# Side-chain replacements in an antibody Fv modelled against a Trp operon repressor

The target was the Trp operon repressor from Xanthomonadales.

Target sequence: MEHLAALDSPEEIRWLLEQLLTDRELHDIGDRLHIYSLLVSGEYSQRAIAQLAKVSISKVERGASNARSPKVRAYFRKHFPA

Starting Fv, with heavy (HC) and light (LC) chains each numbered sequentially: VH: EVQLVQSGAEVKKPGASVKVSCKASGYSFTKGIMYWVRQAPGQGLEWIGEIILPKHIANFNEKFKSRATLTVDTSTSTAYLELSSLRSEDTAVYYCARRDKSFYWGQGTLVTVSS VL: DIQMTQSPSSLSASVGDRVTITCKASQNVDFNVAWFQQKPGKAPKGLIRSFGLLESGVPSRFSGSGSGTDFTLTISSLQPEDFATYYCQQIFYDPKTFGQGTKVEIK

Backbone model:
């Protein structure tokens, strides 16, 4: 964590993550971000999110549990708007 | 400006089918959800179903699933609700609705089913 | 199906009154309740989406709260244009059921 926080270039962070994570894991991170942005918008049902994001309902349910936190909703609504 | 413009009123006999159109004006919709809701005279709102783009996945209220079809023609930005085997209790105003930054409703289509 | 029971079914109020409408779900629907306003002969209008978020262009006198099974729409100071029928809707389960409506009338 300290090393990631010391990086201040998106290119360096991207390169490091590409060395640490598989393509599937990077795709899964992208999916989780997309799920959060849709959840915290307040616009969609969980079933609709699963269909829109092409993910399992279980992934959406886990995101929804975390989105009960006002801090999580505020963060993703601000930084990853739908 | 974004508008949803629905087809005109229909009068049908029991057992017939009806196809209500809902055209998006001012933009095309290639992704997102079109909702369908109806309201019988003097009654509340009833969710019929939705169609999700771009995969054209339809989800229905089980009450309508055997009789309803939802489609979208993306080339004309027009959504359709088809309801078959009509009965007198299907008499209602039928609405399409869509969210795209704001929540937009069509003007409604009165479908009257009488013998 | 999830039943959404609104209370009251109708109410009479004066301009400036604080109005509270409740909606009770038959099962937990998390934060996934929306509120709509409908005037006679018109399509419904969205007011509140999930998490009590105000729809764009809706006056701040409208607020939504609640989670789980108990939800509230509040109009802090009723205006002449607010006399209408109000509906809650849960969007957590299919079918996405509406409450029966609450008619707000001039006293």
């Amino acid at each position: 964590m300290e090393h990631l926080a010391a990086l201040d270039s998106p290119e360096e962070i991207r390169w490091l993550l590409e060395q640490l994570l598989t393509d599937r894991e990077l795709h899964d991170i992208g999916d989780r971000l997309h799920i959060y942005s849709l959840l915290v918008s307040g616009e969609y049902s969980q079933r609709a999110i699963a269909q829109l994001a092409k993910v399992s309902i279980s992934k959406v349910e886990r995101g929804a549990s975390n989105a009960r936190s006002p801090k999580v909703r505020a963060y993703f609504r601000k930084h990853f708007p739908a | 400006e974004v508008q949803l413009v629905q087809s005109g009123a229909e009068v049908k006999k029991p057992g017939a089918s009806v196809k209500v159109s809902c055209k998006a004006s001012g933009y095309s919709f290639t992704k997102g959800i079109m909702y369908w809701v109806r309201q019988a005279p003097g009654q509340g709102l009833e969710w019929i179903g939705e169609i999700i783009l771009p995969k054209h996945i339809a989800n229905f209220n089980e009450k309508f699933k055997s009789r309803a079809t939802l489609t979208v023609d993306t080339s004309t930005s027009t959504a359709y609700l088809e309801l078959s085997s009509l009965r007198s209790e299907d008499t209602a105003v039928y609405y399409c609705a869509r969210r795209d930054k704001s929540f937009y409703w069509g003007q409604g289509t009165l479908v009257t089913v009488s013998s | 199906d999830i039943q959404m029971t609104q209370s009251p079914s109708s109410l009479s109020a004066s301009v400036g009154d604080r109005v509270t409408i409740t909606c009770k779900a038959s099962q937990n629907v998390d934060f996934n309740v929306a509120w709509f306003q409908q005037k006679p002969g018109k399509a419904p209008k969205g007011l509140i989406r999930s998490f009590g978020l105000l729809e764009s262009g809706v006056p701040s006198r409208f607020s939504g709260s609640g989670s789980g099974t108990d939800f509230t729409l509040t109009i802090s100071s009723l205006q002449p244009e607010d006399f209408a029928t109000y509906y809650c809707q849960q969007i957590f389960y299919d079918p996405k059921t509406f409450g029966q409506g609450t008619k707000v009338e001039i006293k």

All structures and outcomes described here are computational predictions, and none was checked by experiment.

## Round 1. HC E50I

HC E50I was disfavored by the calculation, and the starting design remained the running best. The CDR-H2 glutamate had only grazed target A48, yet with isoleucine the Fv could not be placed reliably. So marginal a contact did not explain the result.

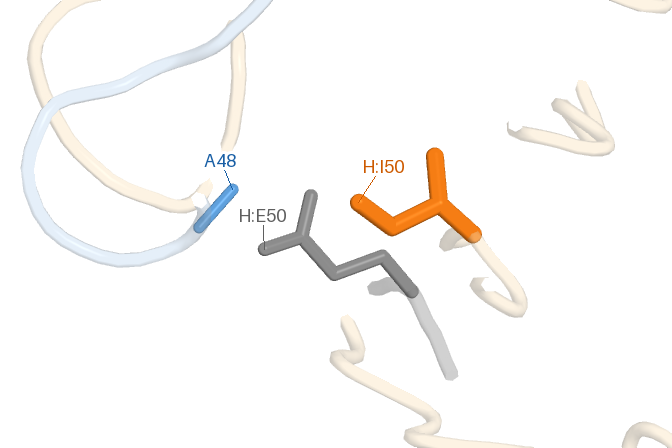
HC E50I beside target A48, with the old side chain in gray, the new one in orange and the target in blue. Each close-up shows one of several predicted models, with close polar atoms joined by dashes; only those that persist from model to model count as bonds in the text.

## Round 2. HC Y35N + HC I52Y

By the model, HC Y35N + HC I52Y made binding less likely, and the pair was dropped. HC Y35 in CDR-H1 had brushed target E43, while HC I52 in CDR-H2 had rested against target A48, Q51 and L52. The variant had no dependable binding geometry. Tyrosine may have been too bulky for that helical patch, but the two replacements could not be judged separately.

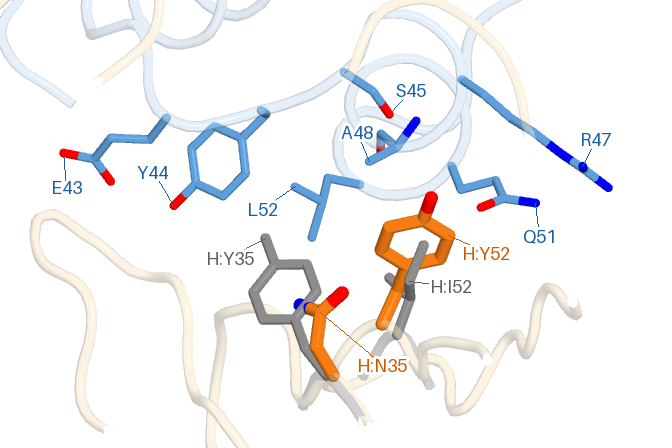
HC Y35N + HC I52Y superimposed on the earlier design's pose, with target residues including E43, A48, Q51 and L52.

## Round 3. LC R49S

The calculation disfavored LC R49S, so arginine was retained. Although a framework residue, LC R49 had hydrogen-bonded to the backbone of target S41 and lain against target G42 and E43. Serine was probably too short to make these contacts, and no convincing complex was predicted.

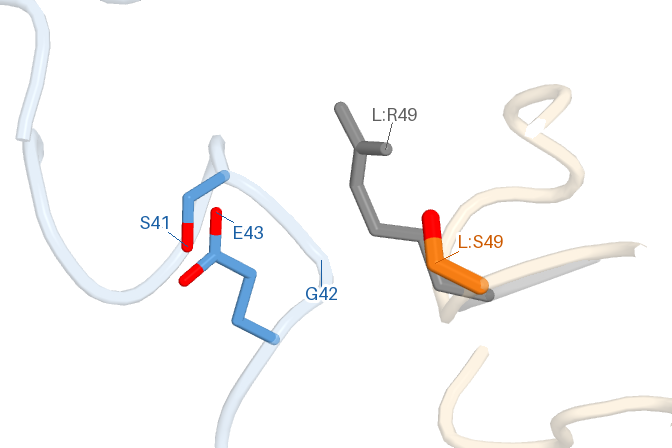
LC R49S superimposed on the earlier design's pose, with target S41, G42 and E43.

## Round 4. HC N59E

HC N59E left the Fv about as likely to bind, by the model, and was not adopted. The CDR-H2 asparagine had hydrogen-bonded to target R47 and Q51 and packed against that arginine. Glutamate exchanged these contacts for a salt bridge to target R47, apparently an even trade. HC K55 also lost its contact with the like-charged target K54.

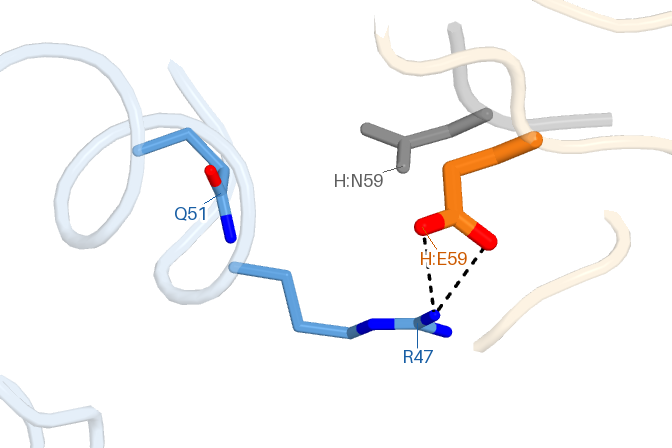
HC N59E with target R47 and Q51.

## Round 5. HC I52V + HC R99A

HC I52V + HC R99A was neither favored nor disfavored, leaving the running best unchanged. The smaller valine still met target Q51 and L52 but gave up target A48, which HC I33 picked up. In CDR-H3, alanine lay against target Y44, whereas arginine had contacted target E43. The charges of HC K55 and target K54 were also no longer close. The packing seemed to have been redistributed, although opposing effects of the two replacements could have cancelled.

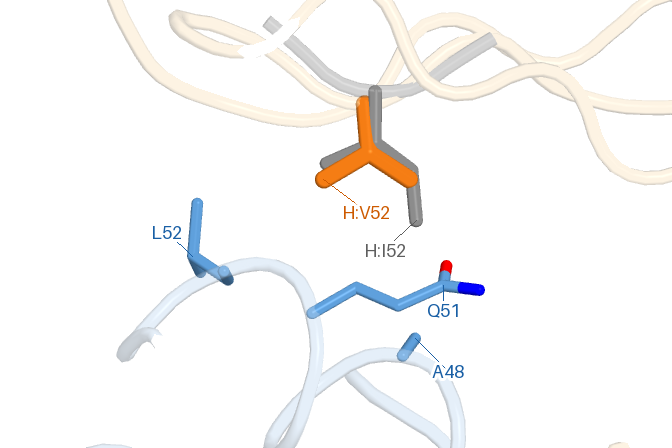
HC I52V with target A48, Q51 and L52.

## Round 6. HC E50Y

With HC E50Y, the modelled Fv was less likely to bind, and glutamate stayed. Tyrosine extended the faint contact with target A48 to target R47 and Q51 without settling firmly on any of them, and LC R49 lost its packing against target E43. Since isoleucine had also been disfavored, the glutamate may have had a structural or electrostatic role beyond direct contact.

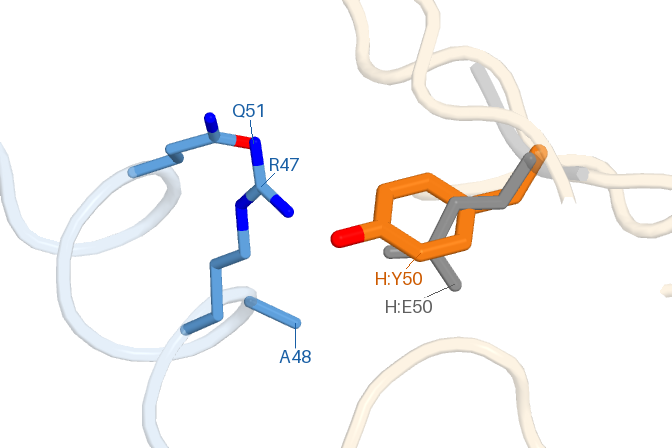
HC E50Y with target R47, A48 and Q51.

## Round 7. HC R99V + LC F51A

HC R99V + LC F51A was disfavored by the calculation and set aside. HC R99 had contacted target E43, and the ring of LC F51 in CDR-L2 had covered target V40, G42 and R73. The model found no reliable placement for the variant. Removing that broad aromatic surface was a plausible cause, but a contribution from the HC replacement could not be excluded.

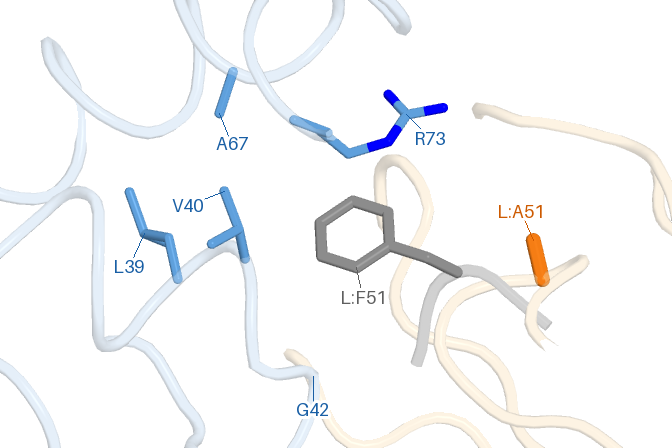
LC F51A with target L39, V40, G42, A67 and R73.

## Round 8. HC I57T + LC Y93S

HC I57T + LC Y93S was favored by the calculation and became the running best. In CDR-H2, threonine packed against target Q51 as isoleucine had. In CDR-L3, neither tyrosine nor serine made a persistent target contact. Both new side chains were smaller and less hydrophobic, but the contacts did not reveal why the pair helped or which member mattered.

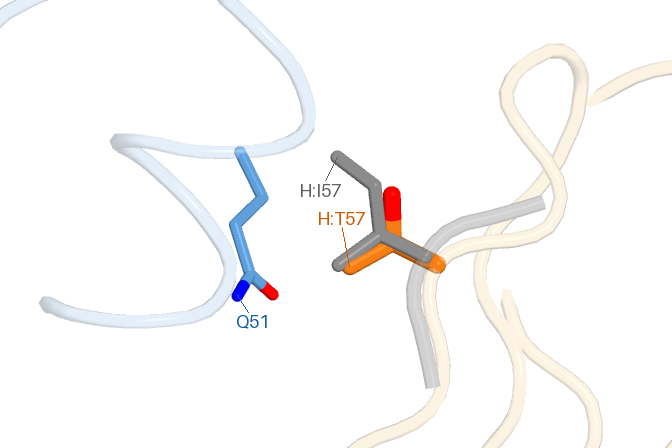
HC I57T with target Q51.

## Round 9. LC I91K

LC I91K made binding far less likely, by the model, and was discarded. In the running best, this CDR-L3 isoleucine had lightly touched the target loop from G42 to S45. With lysine, the arrangement of the complex became uncertain. A long, charged side chain may have been hard to accommodate beside the loop, even with the acidic target E43 nearby.

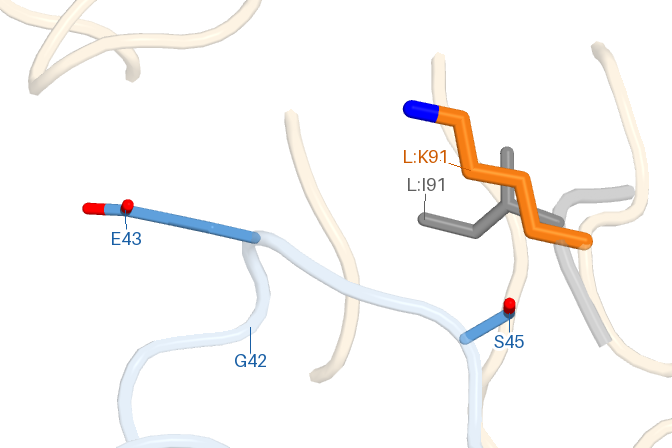
LC I91K with target G42, E43 and S45.

## Round 10. HC K55S

The calculation favored HC K55S, which was carried forward. The CDR-H2 lysine had lain against target K54, whereas serine made no lasting target contact. HC P54 gained packing against target L52, while HC T57 lost its packing against target Q51. Removing a positive charge beside a target lysine may have helped, although separating these charges had brought no net gain in rounds 4 and 5. The new nonpolar contact was another possible contributor.

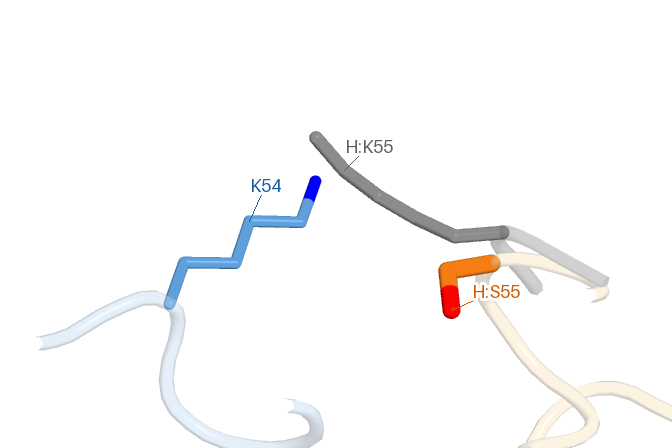
HC K55S with target K54.

## Round 11. LC S50H

LC S50H was strongly disfavored, and the running best kept its serine. This CDR-L2 residue had packed against target G42 and held it through both a backbone-to-backbone hydrogen bond and a side-chain bond to the glycine backbone. Histidine preserved the packing and the main-chain bond, and also reached target Y44, but lost the side-chain bond. A small hydroxyl group apparently suited this close approach to the loop much better than a ring.

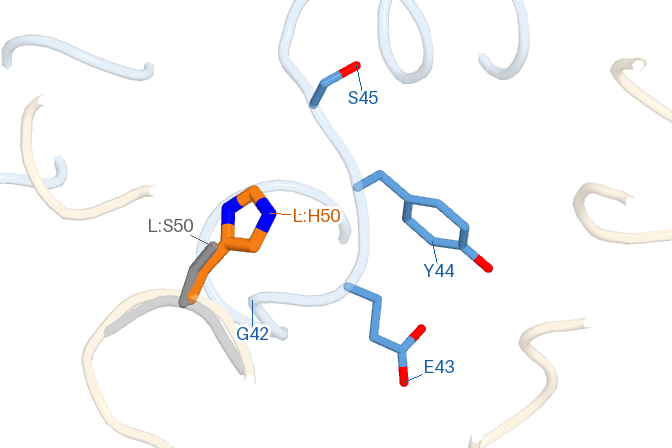
LC S50H with target G42, E43, Y44 and S45.

## Round 12. HC I52Q

By the model, the HC I52Q variant was far less likely to bind, and it was not kept. Isoleucine had packed across target A48, Q51 and L52. Glutamine hydrogen-bonded to target Q51 but retained packing only with target L52. Its neighbors also suffered: HC I33 and HC P54 no longer packed against target L52, nor HC N59 against target R47. The new polar bond appeared to be poor compensation for disturbing a largely hydrophobic cluster.

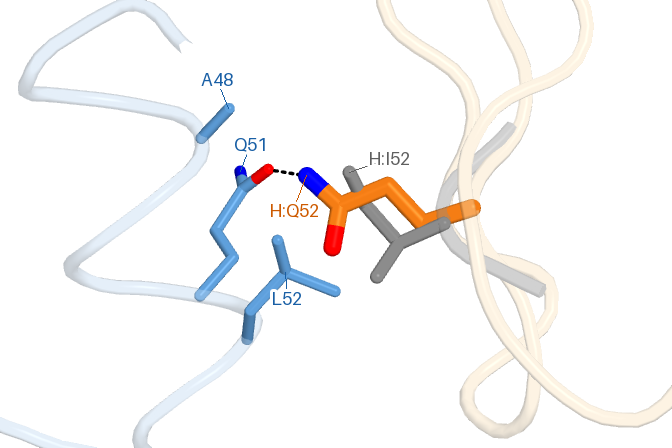
HC I52Q with target A48, Q51 and L52.

## Round 13. HC R99L

The calculation disfavored HC R99L, and arginine remained. It had packed against target E43 and Y44, which leucine only skimmed. LC R49 exchanged its packing against target E43 for a salt bridge, and LC F51 lost its contact with target V40. Looser packing around the loop was a possible explanation. Charge loss alone was less persuasive, since alanine had been tolerated alongside HC I52V in round 5.

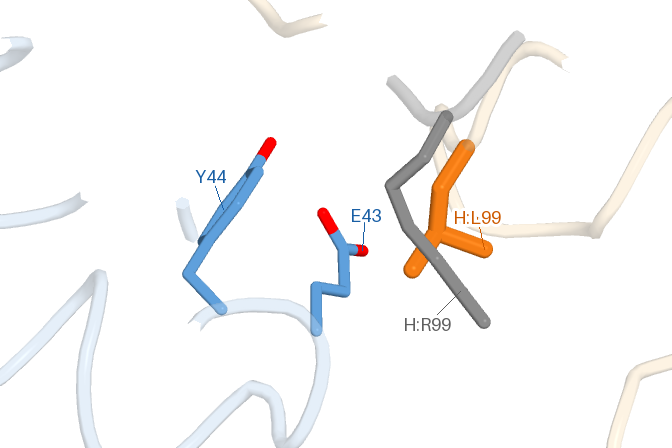
HC R99L with target E43 and Y44.

## Round 14. HC I33V

HC I33V made binding more likely, by the model, and joined the running best. In CDR-H1, valine kept the contacts that isoleucine had made with target Y44 and L52, and the backbone of HC R99 gained a hydrogen bond to target Y44. Trimming the side chain by one carbon may have let that tyrosine settle against CDR-H3 while preserving its nonpolar support.

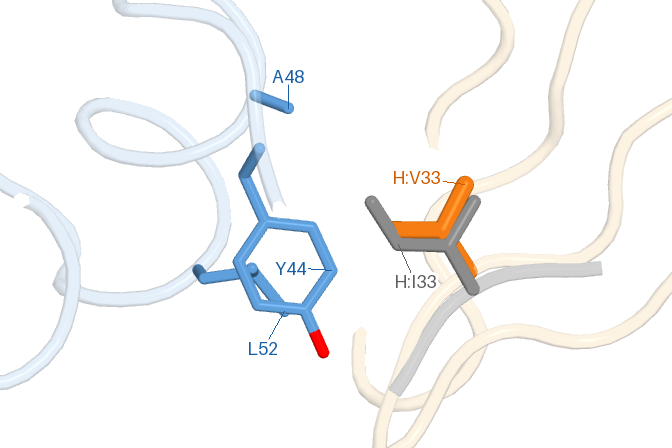
HC I33V with target Y44, A48 and L52.

## Round 15. LC I91Q

LC I91Q was disfavored relative to the running best and was dropped. Isoleucine had made glancing contacts with target G42, E43 and S45, of which glutamine kept only the last. The side chain of LC S50 also lost its hydrogen bond to the target G42 backbone. Together with the lysine result, this suggested that a nonpolar residue here helped seat the loop despite touching it so lightly.

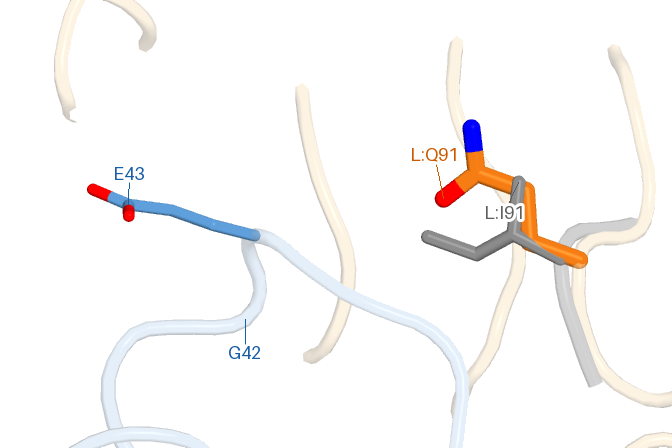
LC I91Q with target G42 and E43.

## Round 16. LC R49E

With LC R49E, modelled binding became far less likely, so the running best stood. Arginine had bonded to the target S41 backbone and packed along target G42 and E43, whereas glutamate yielded no trustworthy complex. Its carboxylate could not donate that hydrogen bond and may have repelled target E43, consistent with a larger penalty than serine had incurred.

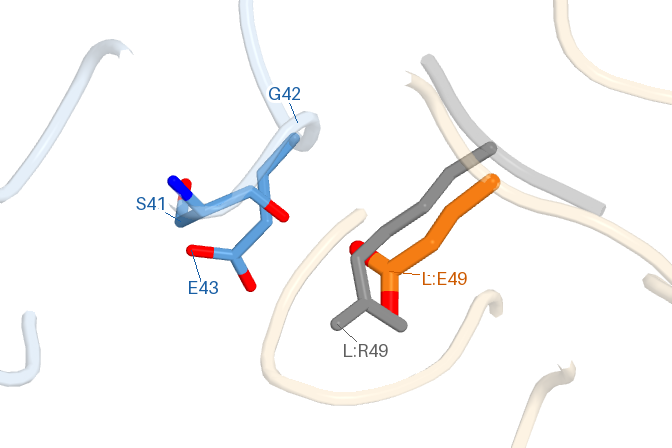
LC R49E superimposed on the earlier design's pose, with target S41, G42 and E43.

## Round 17. HC D100G + LC F31E

The calculation disfavored HC D100G + LC F31E, and neither replacement was retained. In CDR-H3, glycine grazed target E43 and Y44 as aspartate had. In CDR-L1, glutamate traded phenylalanine's packing against target R68 for a salt bridge to target R73. Hydrogen bonds were lost from the HC R99 backbone to target Y44, from the HC K101 backbone to target E43, and from HC K101 to the target A82 backbone. Glycine may have loosened CDR-H3, or the aromatic contact may have been worth more than the salt bridge; the paired change left this unresolved.

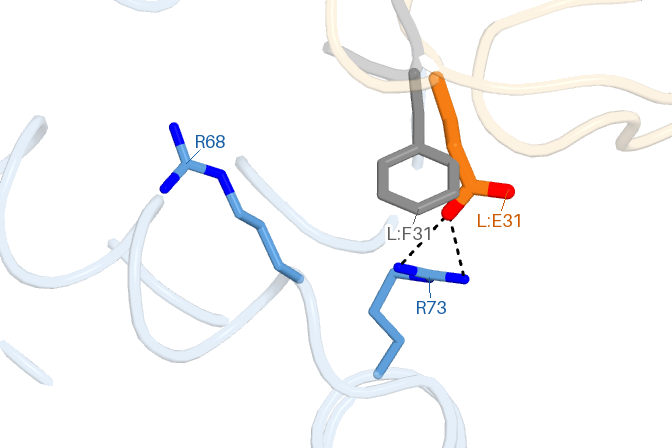
LC F31E with target R68 and R73.

## The final design

The best design overall carried HC I33V + HC K55S + HC I57T + LC Y93S, from rounds 8, 10 and 14. By the model, it was far more likely to bind than the starting Fv, and its interface was predicted with moderate confidence. In this complex, HC T57 again packed against target Q51.

Final sequence: VH: EVQLVQSGAEVKKPGASVKVSCKASGYSFTKGVMYWVRQAPGQGLEWIGEIILPSHTANFNEKFKSRATLTVDTSTSTAYLELSSLRSEDTAVYYCARRDKSFYWGQGTLVTVSS VL: DIQMTQSPSSLSASVGDRVTITCKASQNVDFNVAWFQQKPGKAPKGLIRSFGLLESGVPSRFSGSGSGTDFTLTISSLQPEDFATYYCQQIFSDPKTFGQGTKVEIK

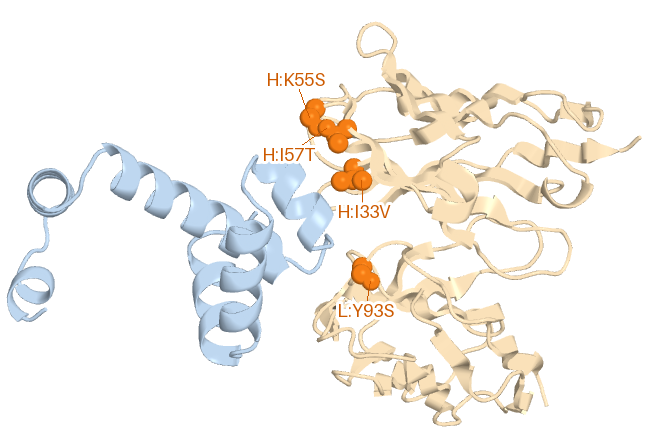
The whole final complex, with the target in pale blue, the Fv in pale orange and side chains that differ from the start as orange spheres.

## What the predictions favored against this target

Around target S41 to S45, the predictions favored close packing and hydrogen bonds to the backbone. This called for a long, positive hydrogen-bond donor at LC R49, a small hydroxyl at LC S50 and a nonpolar neighbor at LC I91. HC R99 and HC K101 engaged target E43 and Y44, partly through their own backbones. The adjoining patch of target Y44, A48, Q51 and L52 suited compact hydrophobic residues, supplied by HC V33, HC I52 and HC P54. Near target K54, a small, neutral HC S55 was preferred to lysine. HC T57 and LC S93 were favored as a pair.

Target arginines had acidic, polar or flat nonpolar partners. LC D94 and HC N59 met target R47, with glutamate serving about equally well at the HC position. LC D30 and LC F31 met target R68, LC F51 met target R73, and the aliphatic LC L53 met target R77. Support for these LC positions was less direct, because the aromatics were replaced only in paired changes and the others were never varied.

The predictions argued most strongly against an acid in place of LC R49, a bulky ring in place of LC S50, lysine in place of LC I91 and a polar amide in place of HC I52. They also discouraged exchanging HC E50 for a hydrophobic or aromatic residue, or HC R99 for leucine. An added salt bridge or hydrogen bond was not enough when existing packing was lost, and the favored designs had smaller side chains that left the central contacts intact.